User: A histidine sits beside a glycine in a short loop between two helices of my target, a type III secretion system SseB-like protein from Micromonosporaceae. What would suit that surface?

The target, possibly one domain of the protein, is: MTDESGATPEIRAILDRSALQSYARGHVHVGEVLGEVTAERDTVIGIPAAALSAAHAAHLDDKDARALLRLVASLPSTTVLDLDRQAAEDMAGALVVTDGDLSLAHGVWAANDLGVLYLTADPGAVSALVPADNILTIPRDDA

My starting design, a 69-residue minibinder, is: SEEERKKEVIENIEIFLAHLDVKIEYLKRKIEESSEGGDEARKKFYERHLKRAEEAKKRFEKKLEELKQ

Predicted complex (target, then binder):
């Protein structure tokens, strides 16, 4: 990582698939969090690559939703967390406890590994997997 | 430097506002589609989020103006 600012951006929180899908449906709550982070220096929100892929897969026939997913991943306040060799090897335990749900496992592993907040629209799905104090719930405002 | 950091924040907000405009246009299209289809629940959902997105846009435009002065 280059040191143009003198420090590597710190990951403040992880967005899971449900938060990404909330954004893709037009919900503003994730965007509001990202706006606050955008005003901060050296801070980003992490997007697990597996969660991003699962969100795109959920919207294959919805080009507008997919455009929003591309937008959120391209913001300066976000960074996509690669599923590289070390991550793939290190998240194996999370994959077991999520019953093979790669999208959930990547996000759960990343949040616990980094010790950061977990932003989700589905807190029930992760309540046993990440510390309760680290869960930030994106309100569900279903149409 | 502090001036370079200020410039970076300005640039980041400008990109965020450009992306917010895309989302605002998306919300406007969904309101029209929901209205034409008679889906009042979806229309109200998108209207609530459009209002909040426009409020966020004004807030960040003001912050951008202040940083550039």

Model: Each trial can be compared with the best design so far, which we can call the template. The structures are models, and every effect on binding is computed rather than measured.

User: What does L27R do in the binder's first helix?

Model: The starting design has no reliable placement on the target, so Leu27 has no known partner. Predicted binding is weaker with arginine. The placement stays uncertain, leaving no contacts to explain why.

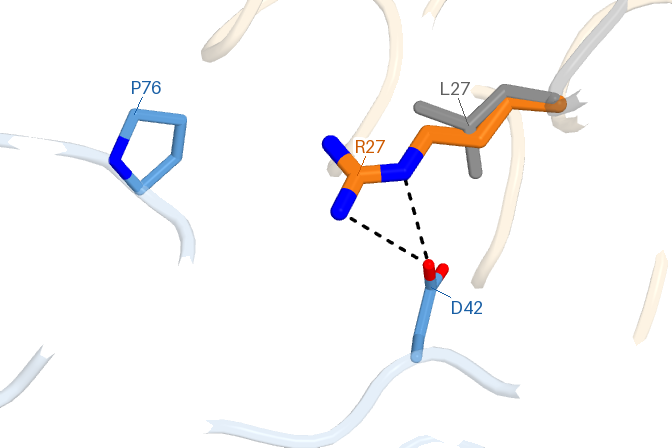
L27R near target Asp42 and Pro76, with the old binder overlaid on the new pose, the old side chain gray, the new one orange and target residues blue. Throughout, dashed lines are the polar contacts of just the one model drawn; the text counts only contacts that most of the models share.

User: And H19W with R42V, one in each helix?

Model: Neither His19 nor Arg42 of the binder has dependable contacts. The pair weakens predicted binding. The model still cannot place the binder, and the two effects cannot be separated.

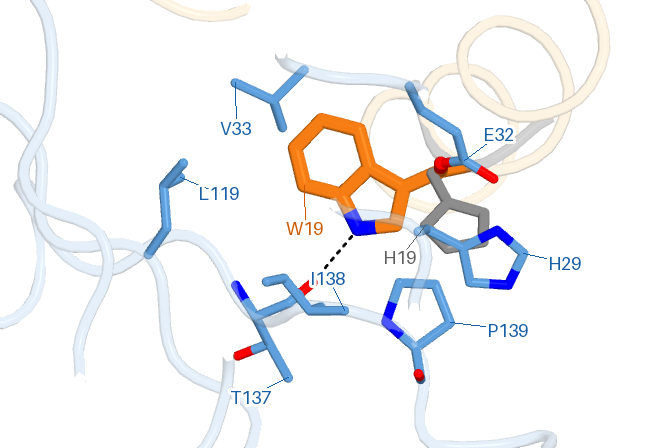
H19W near target His29, Glu32 and Val33, with the old binder overlaid on the new pose.

User: How about L27K with R48S?

Model: Binder Leu27 and Arg48 likewise have no established partners. Again predicted binding is weaker, with no trustworthy arrangement from which to read a cause.

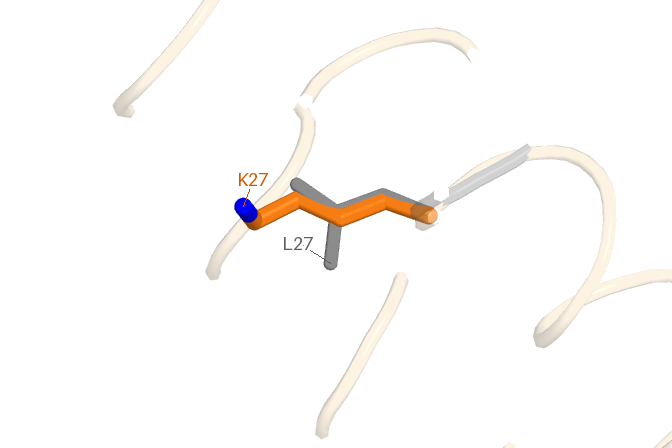
L27K, with the old binder overlaid on the new pose and no target residue close enough to draw.

User: What about R29K?

Model: Arg29, in the binder's first helix, has no assignable contacts. Predicted binding is about the same. Lysine keeps the positive charge, the docking remains unresolved, and the starting design stays as the template.

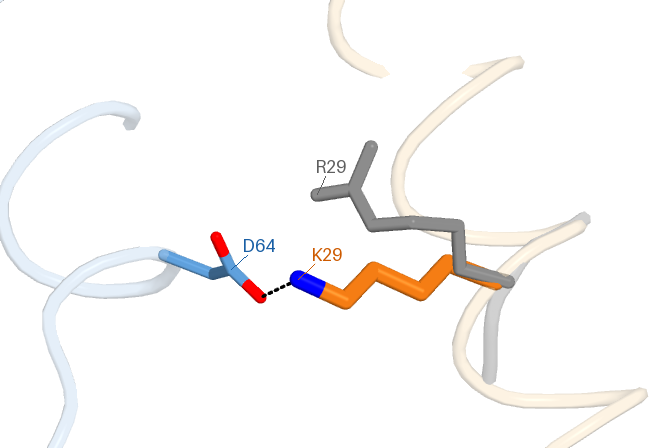
R29K with target Asp64.

User: Does H49R make a difference?

Model: His49 lies in the binder's second helix, also without a known partner. Arginine gives weaker predicted binding, and the complex is too uncertain to say why.

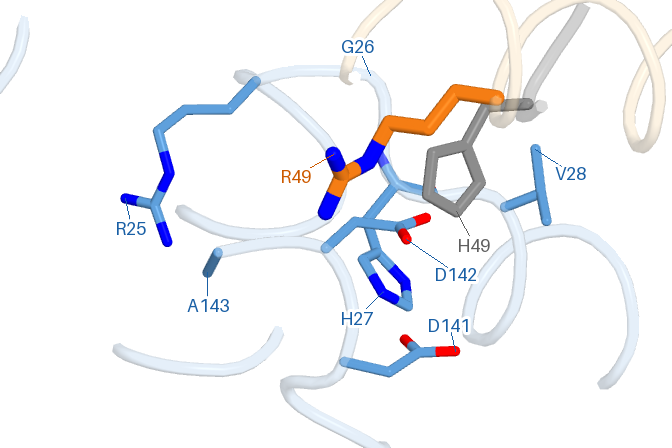
H49R with target Arg25 through Val28 and Asp141 through Ala143.

User: What happens with A56L?

Model: Ala56 is a small residue in the binder's second helix, with no defined contact. Predicted binding becomes far stronger. The binder now takes a credible position, with Leu56 against target Glu32. The larger nonpolar side chain probably fills space beside glutamate's carbon chain and helps seat the helix. A56L enters the template.

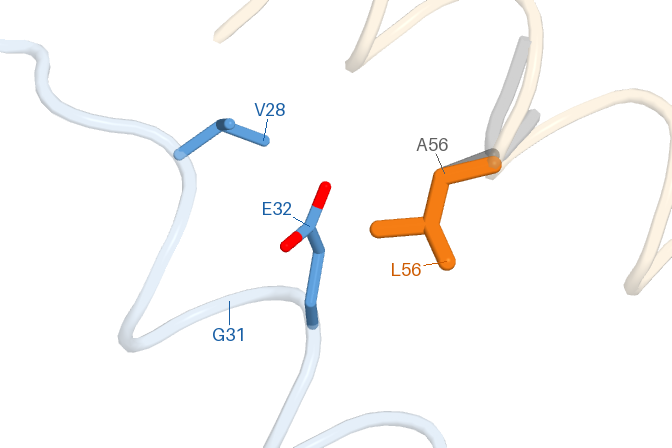
A56L with target Val28, Gly31 and Glu32.

User: On that template, what does K23M do?

Model: Binder Lys23, in the first helix, hydrogen bonds to the backbone of target Tyr23 and His27 and rests against target Tyr23, Gly26 and Leu68. With methionine, predicted binding is far stronger.

Met23 gives up the hydrogen bonds but keeps all three packing partners, so a flexible, uncharged chain may suit this partly nonpolar spot better than a charge that must shed water. Elsewhere, binder Tyr26 gains contact with target Arg25, and binder Phe45 with target Gly26. Binder His19 trades packing for a hydrogen bond at target Ser74, while binder Arg52 loses its bond to target His29. K23M is carried forward.

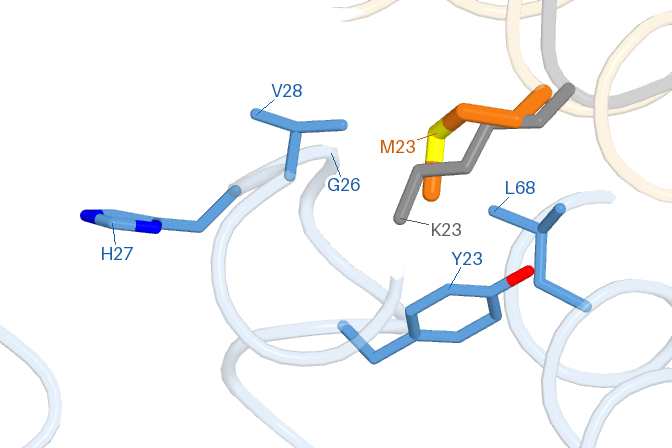
K23M with target Tyr23, Gly26, His27 and Leu68.

User: What about E4R with L27S?

Model: Binder Glu4 touches target Asp3, a like charge, and binder Leu27 lies against target Gly26. Together the changes make predicted binding far weaker.

Arg4 only grazes Asp3, and Ser27 has no lasting contact. Binder Met23 loses target Leu68, binder Phe45 loses Gly26, and binder His19 loses its bond to the target's Leu71 backbone. A new salt bridge from binder Lys30 to target Asp64 does not compensate. Uncovering the glycine loop is a plausible cause, though neither change is isolated.

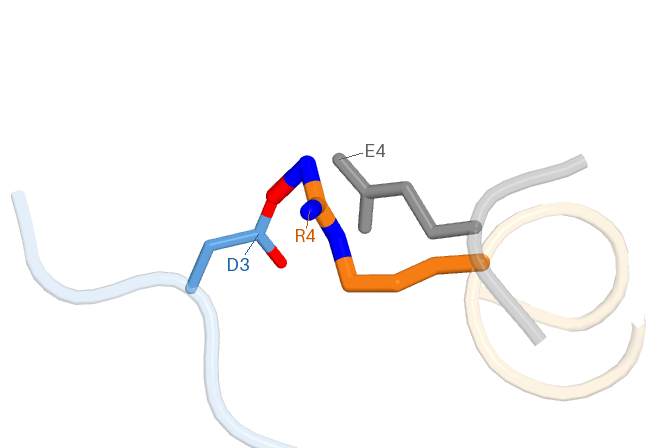
E4R with target Asp3.

User: And S1P with Y46E?

Model: Ser1, at the binder's tip, brushes target Thr2 and Asp3, while Tyr46 in its second helix just reaches target Arg25. Predicted binding comes out far weaker. Neither replacement holds a contact, although binder Phe45 gains target Asp141. Such faint lost contacts do not explain so large a drop.

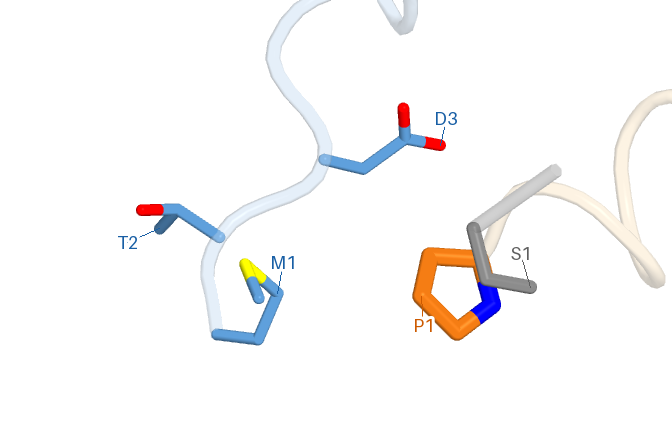
S1P with target Met1, Thr2 and Asp3.

User: What do F16S and H49Y do together?

Model: Phe16, in the binder's first helix, covers target Gly31, Leu34, Gly35 and Leu75. Binder His49 sits against target His27 and Val28 and hydrogen bonds to the Val28 backbone. The result is far weaker predicted binding, and the binder loses its defined position. Serine probably cannot fill the hollow the glycines leave for a ring, but tyrosine could also disturb the loop.

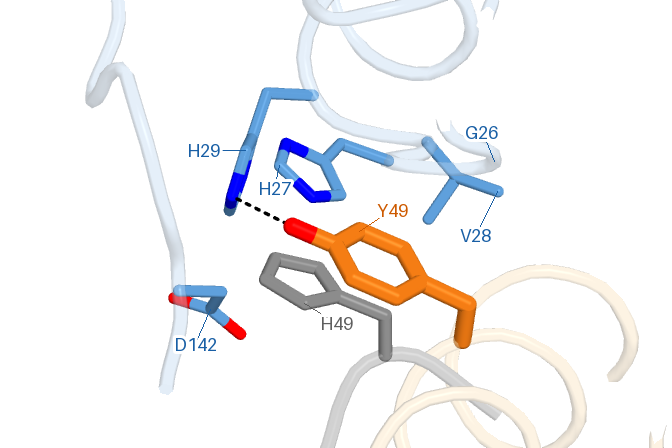
H49Y with target Gly26, His27, Val28 and His29.

User: What about R59K?

Model: Arg59, in the binder's second helix, makes no persistent contact. Predicted binding is essentially unchanged. Lys59 forms a salt bridge with target Glu36, but an exposed ion pair may gain little over contact with water. The template keeps arginine.

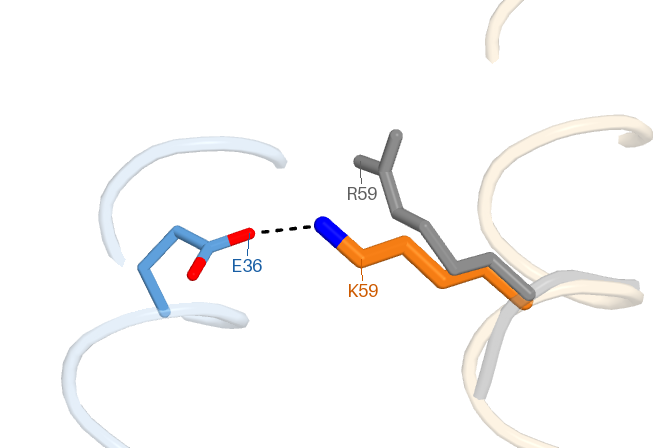
R59K with target Glu36.

User: How does H49R fare on this template?

Model: Binder His49 now has its contacts with target His27 and Val28, including the backbone hydrogen bond. Replacing it makes predicted binding far weaker. Arg49 bonds to the backbone of target Arg25 instead and lies against Gly26 and His27, both of which binder Phe45 loses. The long side chain seems to miss Val28 and displace its own neighbor.

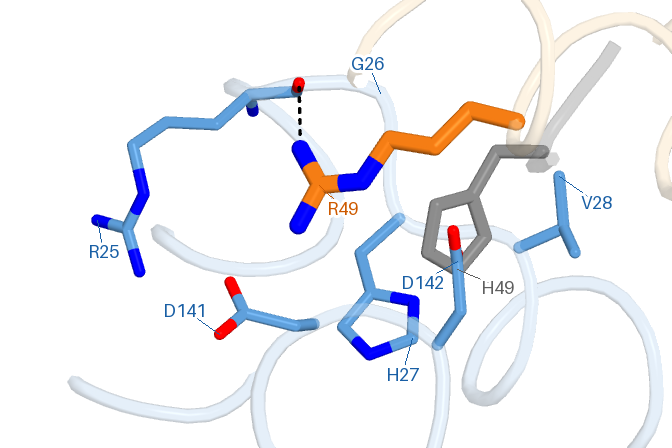
H49R with target Arg25, Gly26, His27 and Val28.

User: And R48L, next door?

Model: Binder Arg48 forms a salt bridge with Asp141 in the target's tail. Predicted binding hardly moves. Leu48 has no regular partner, which suggests that this bridge is dispensable. The template stays as it is.

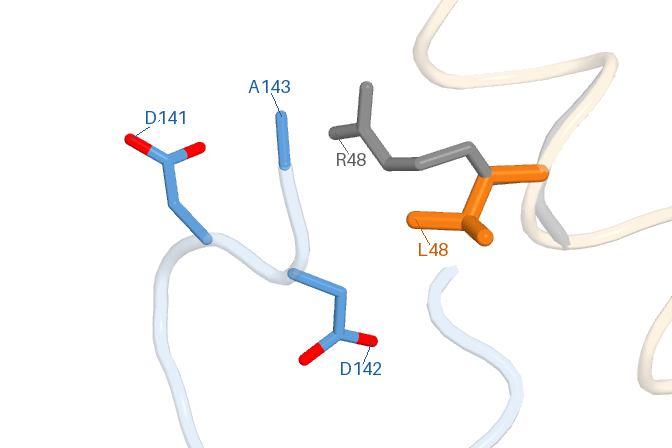
R48L with target Asp141, Asp142 and Ala143.

User: What about F16D with Y26D?

Model: Binder Phe16 occupies the patch around target Gly31 and Leu34. Binder Tyr26, also in the first helix, contacts target Arg25, Gly26, Asp64 and Leu68 and hydrogen bonds to the Ala24 backbone. Predicted binding is far weaker, and no dependable docking survives. One aspartate would face nonpolar surface and the other would approach target Asp64, so either could be responsible.

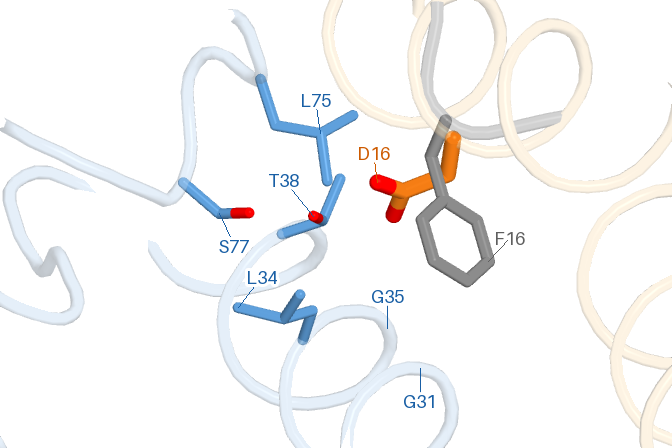
F16D with target Gly31, Leu34, Gly35 and Leu75, the variant overlaid on the earlier design's pose.

User: What happens with H19N and Y26I?

Model: Binder His19 touches target Leu71 and Leu75 and hydrogen bonds to Ser74 and the Leu71 backbone. Binder Tyr26 spans the target's loop, Asp64 and Leu68. This pair gives stronger predicted binding.

Asn19 keeps both leucine contacts and the backbone bond, dropping only Ser74. Ile26 retains just Asp64 and Leu68. Salt bridges appear from binder Lys30 to target Asp64 and from binder Arg5 to target Asp42. The smaller side chains may let the helix settle more favorably, though neither can be credited alone. Both join the template.

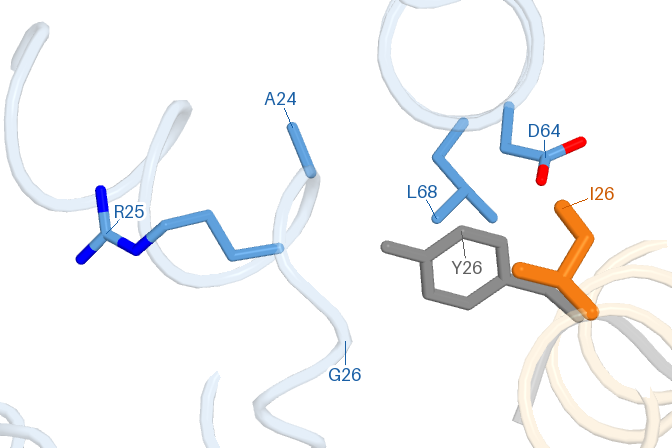
Y26I with target Arg25, Gly26, Asp64 and Leu68.

User: What does H49Q do?

Model: Binder His49 still touches target His27 and Val28 and bonds to the Val28 backbone. Predicted binding stays about level. Gln49 preserves that bond and the His27 contact, though the Val28 packing and binder Arg5's salt bridge go. Glutamine's amide can apparently stand in for a histidine nitrogen, where arginine reaches elsewhere. The template keeps histidine.

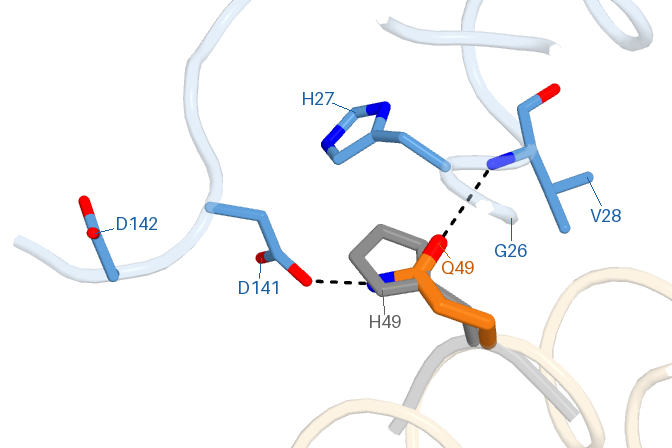
H49Q with target Gly26, His27 and Val28.

User: And L27R with F60N?

Model: Binder Leu27 rests on target Gly26, and Phe60, in the binder's second helix, covers target Gly35. With both changes, predicted binding is far weaker.

Arg27 keeps Gly26 and adds a hydrogen bond to its backbone, but Asn60 scarcely reaches Gly35. Binder Phe45 leaves Gly26 and gains target Ala143, while binder Leu56 gains target Gly31. Losing the aromatic cover may be costly, but arginine at 27 also weakens the starting design's predicted binding, so both are suspects.

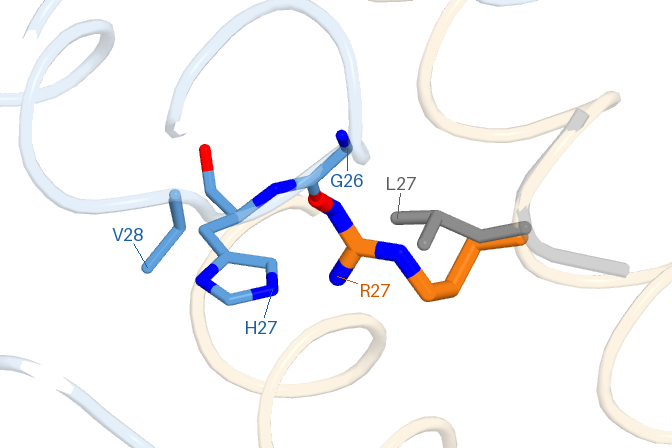
L27R with target Gly26, His27 and Val28.

User: What about R52D?

Model: Arg52, in the binder's second helix, leans on target Val28 and forms a salt bridge with target Glu32. Aspartate weakens predicted binding. It still touches Val28, but the bridge is gone, binder His49 loses its backbone bond and binder Phe45 loses target Gly26. Binder Ile13 does gain target Ala39. A negative charge near Glu32 probably unsettles this stretch of helix.

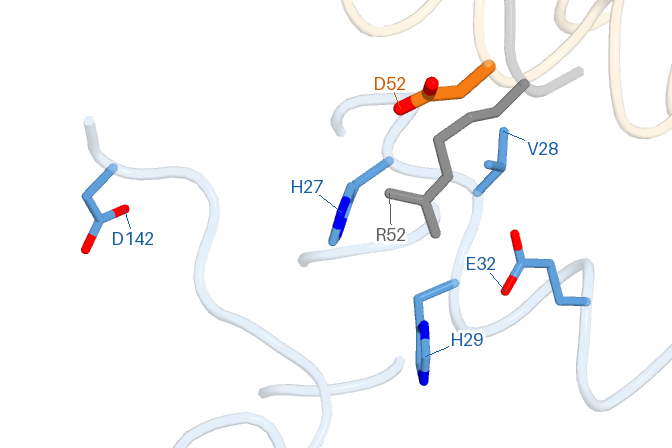
R52D with target His27, Val28, His29 and Glu32.

User: How do I26P and R48Y fare?

Model: Binder Ile26 contacts target Asp64 and Leu68, and binder Arg48 now hydrogen bonds to the backbone of target Asp142. Predicted binding ends up far weaker.

Pro26 keeps only Asp64, and Tyr48 skims target His29. Binder Met23 loses target Leu68 as binder Val22 picks it up, and binder Lys30 leaves Asp64 for the target's Arg25 backbone. Proline tends to distort helices and is the likelier cause, since position 48 tolerates leucine, but tyrosine there is not tested alone.

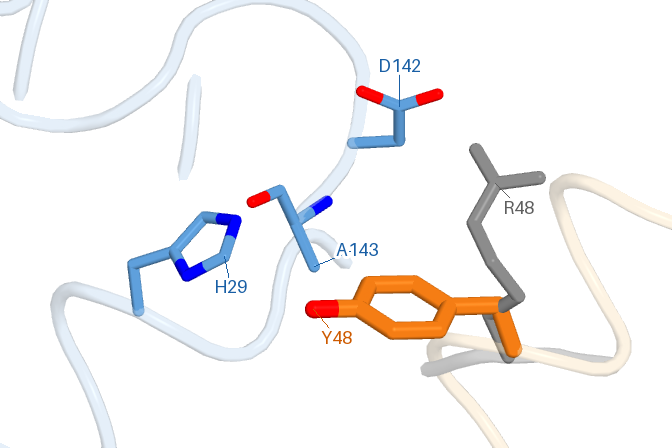
R48Y with target His29, Asp142 and Ala143.

User: Which design is best overall?

Model: The template carrying A56L, K23M, H19N and Y26I has a confidently modelled interface and far stronger predicted binding than the start.

Its sequence is: SEEERKKEVIENIEIFLANLDVMIEILKRKIEESSEGGDEARKKFYERHLKRAEELKKRFEKKLEELKQ

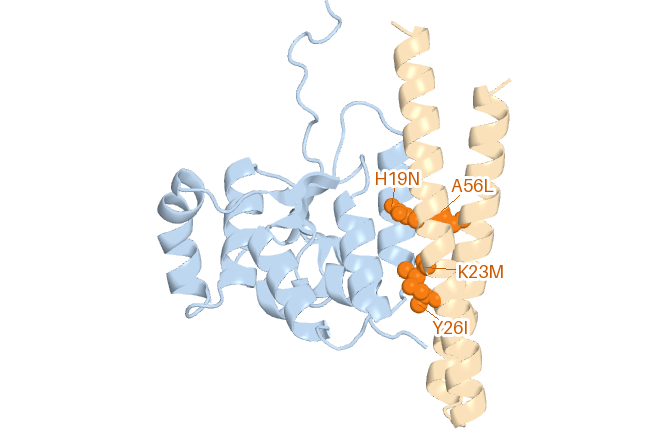
The final complex, with the target pale blue, the binder pale orange and side chains that differ from the start as orange spheres.

User: So what does this target want from a binder?

Model: The predictions favor nonpolar side chains laid over a glycine-rich surface. The clearest evidence is for binder Leu56 against target Glu32 and binder Met23 against target Tyr23, Gly26 and Leu68. Binder Phe16 and Phe60 cover the target helix at Gly31 and Gly35, binder Leu27 and Phe45 cover its loop, and binder Ile26 meets its Leu68. Support for the two rings at 16 and 60 comes from paired changes, and Phe45 is never varied.

Polar groups are favored where they fit a particular partner. Histidine or glutamine at binder position 49 bonds to the target's Val28 backbone, Asn19 to its Leu71 backbone, and Arg52 pairs with its Glu32. Binder Arg29 and Lys30 complement target Asp64, while salt bridges from binder positions 48 and 59 seem to matter little.

The predictions argue against arginine at binder position 49, aspartate at 52, lysine at 23 and charged or small polar residues at 27. Less directly, they also disfavor polar replacements for the rings at 16 and 60, and aspartate or proline at 26.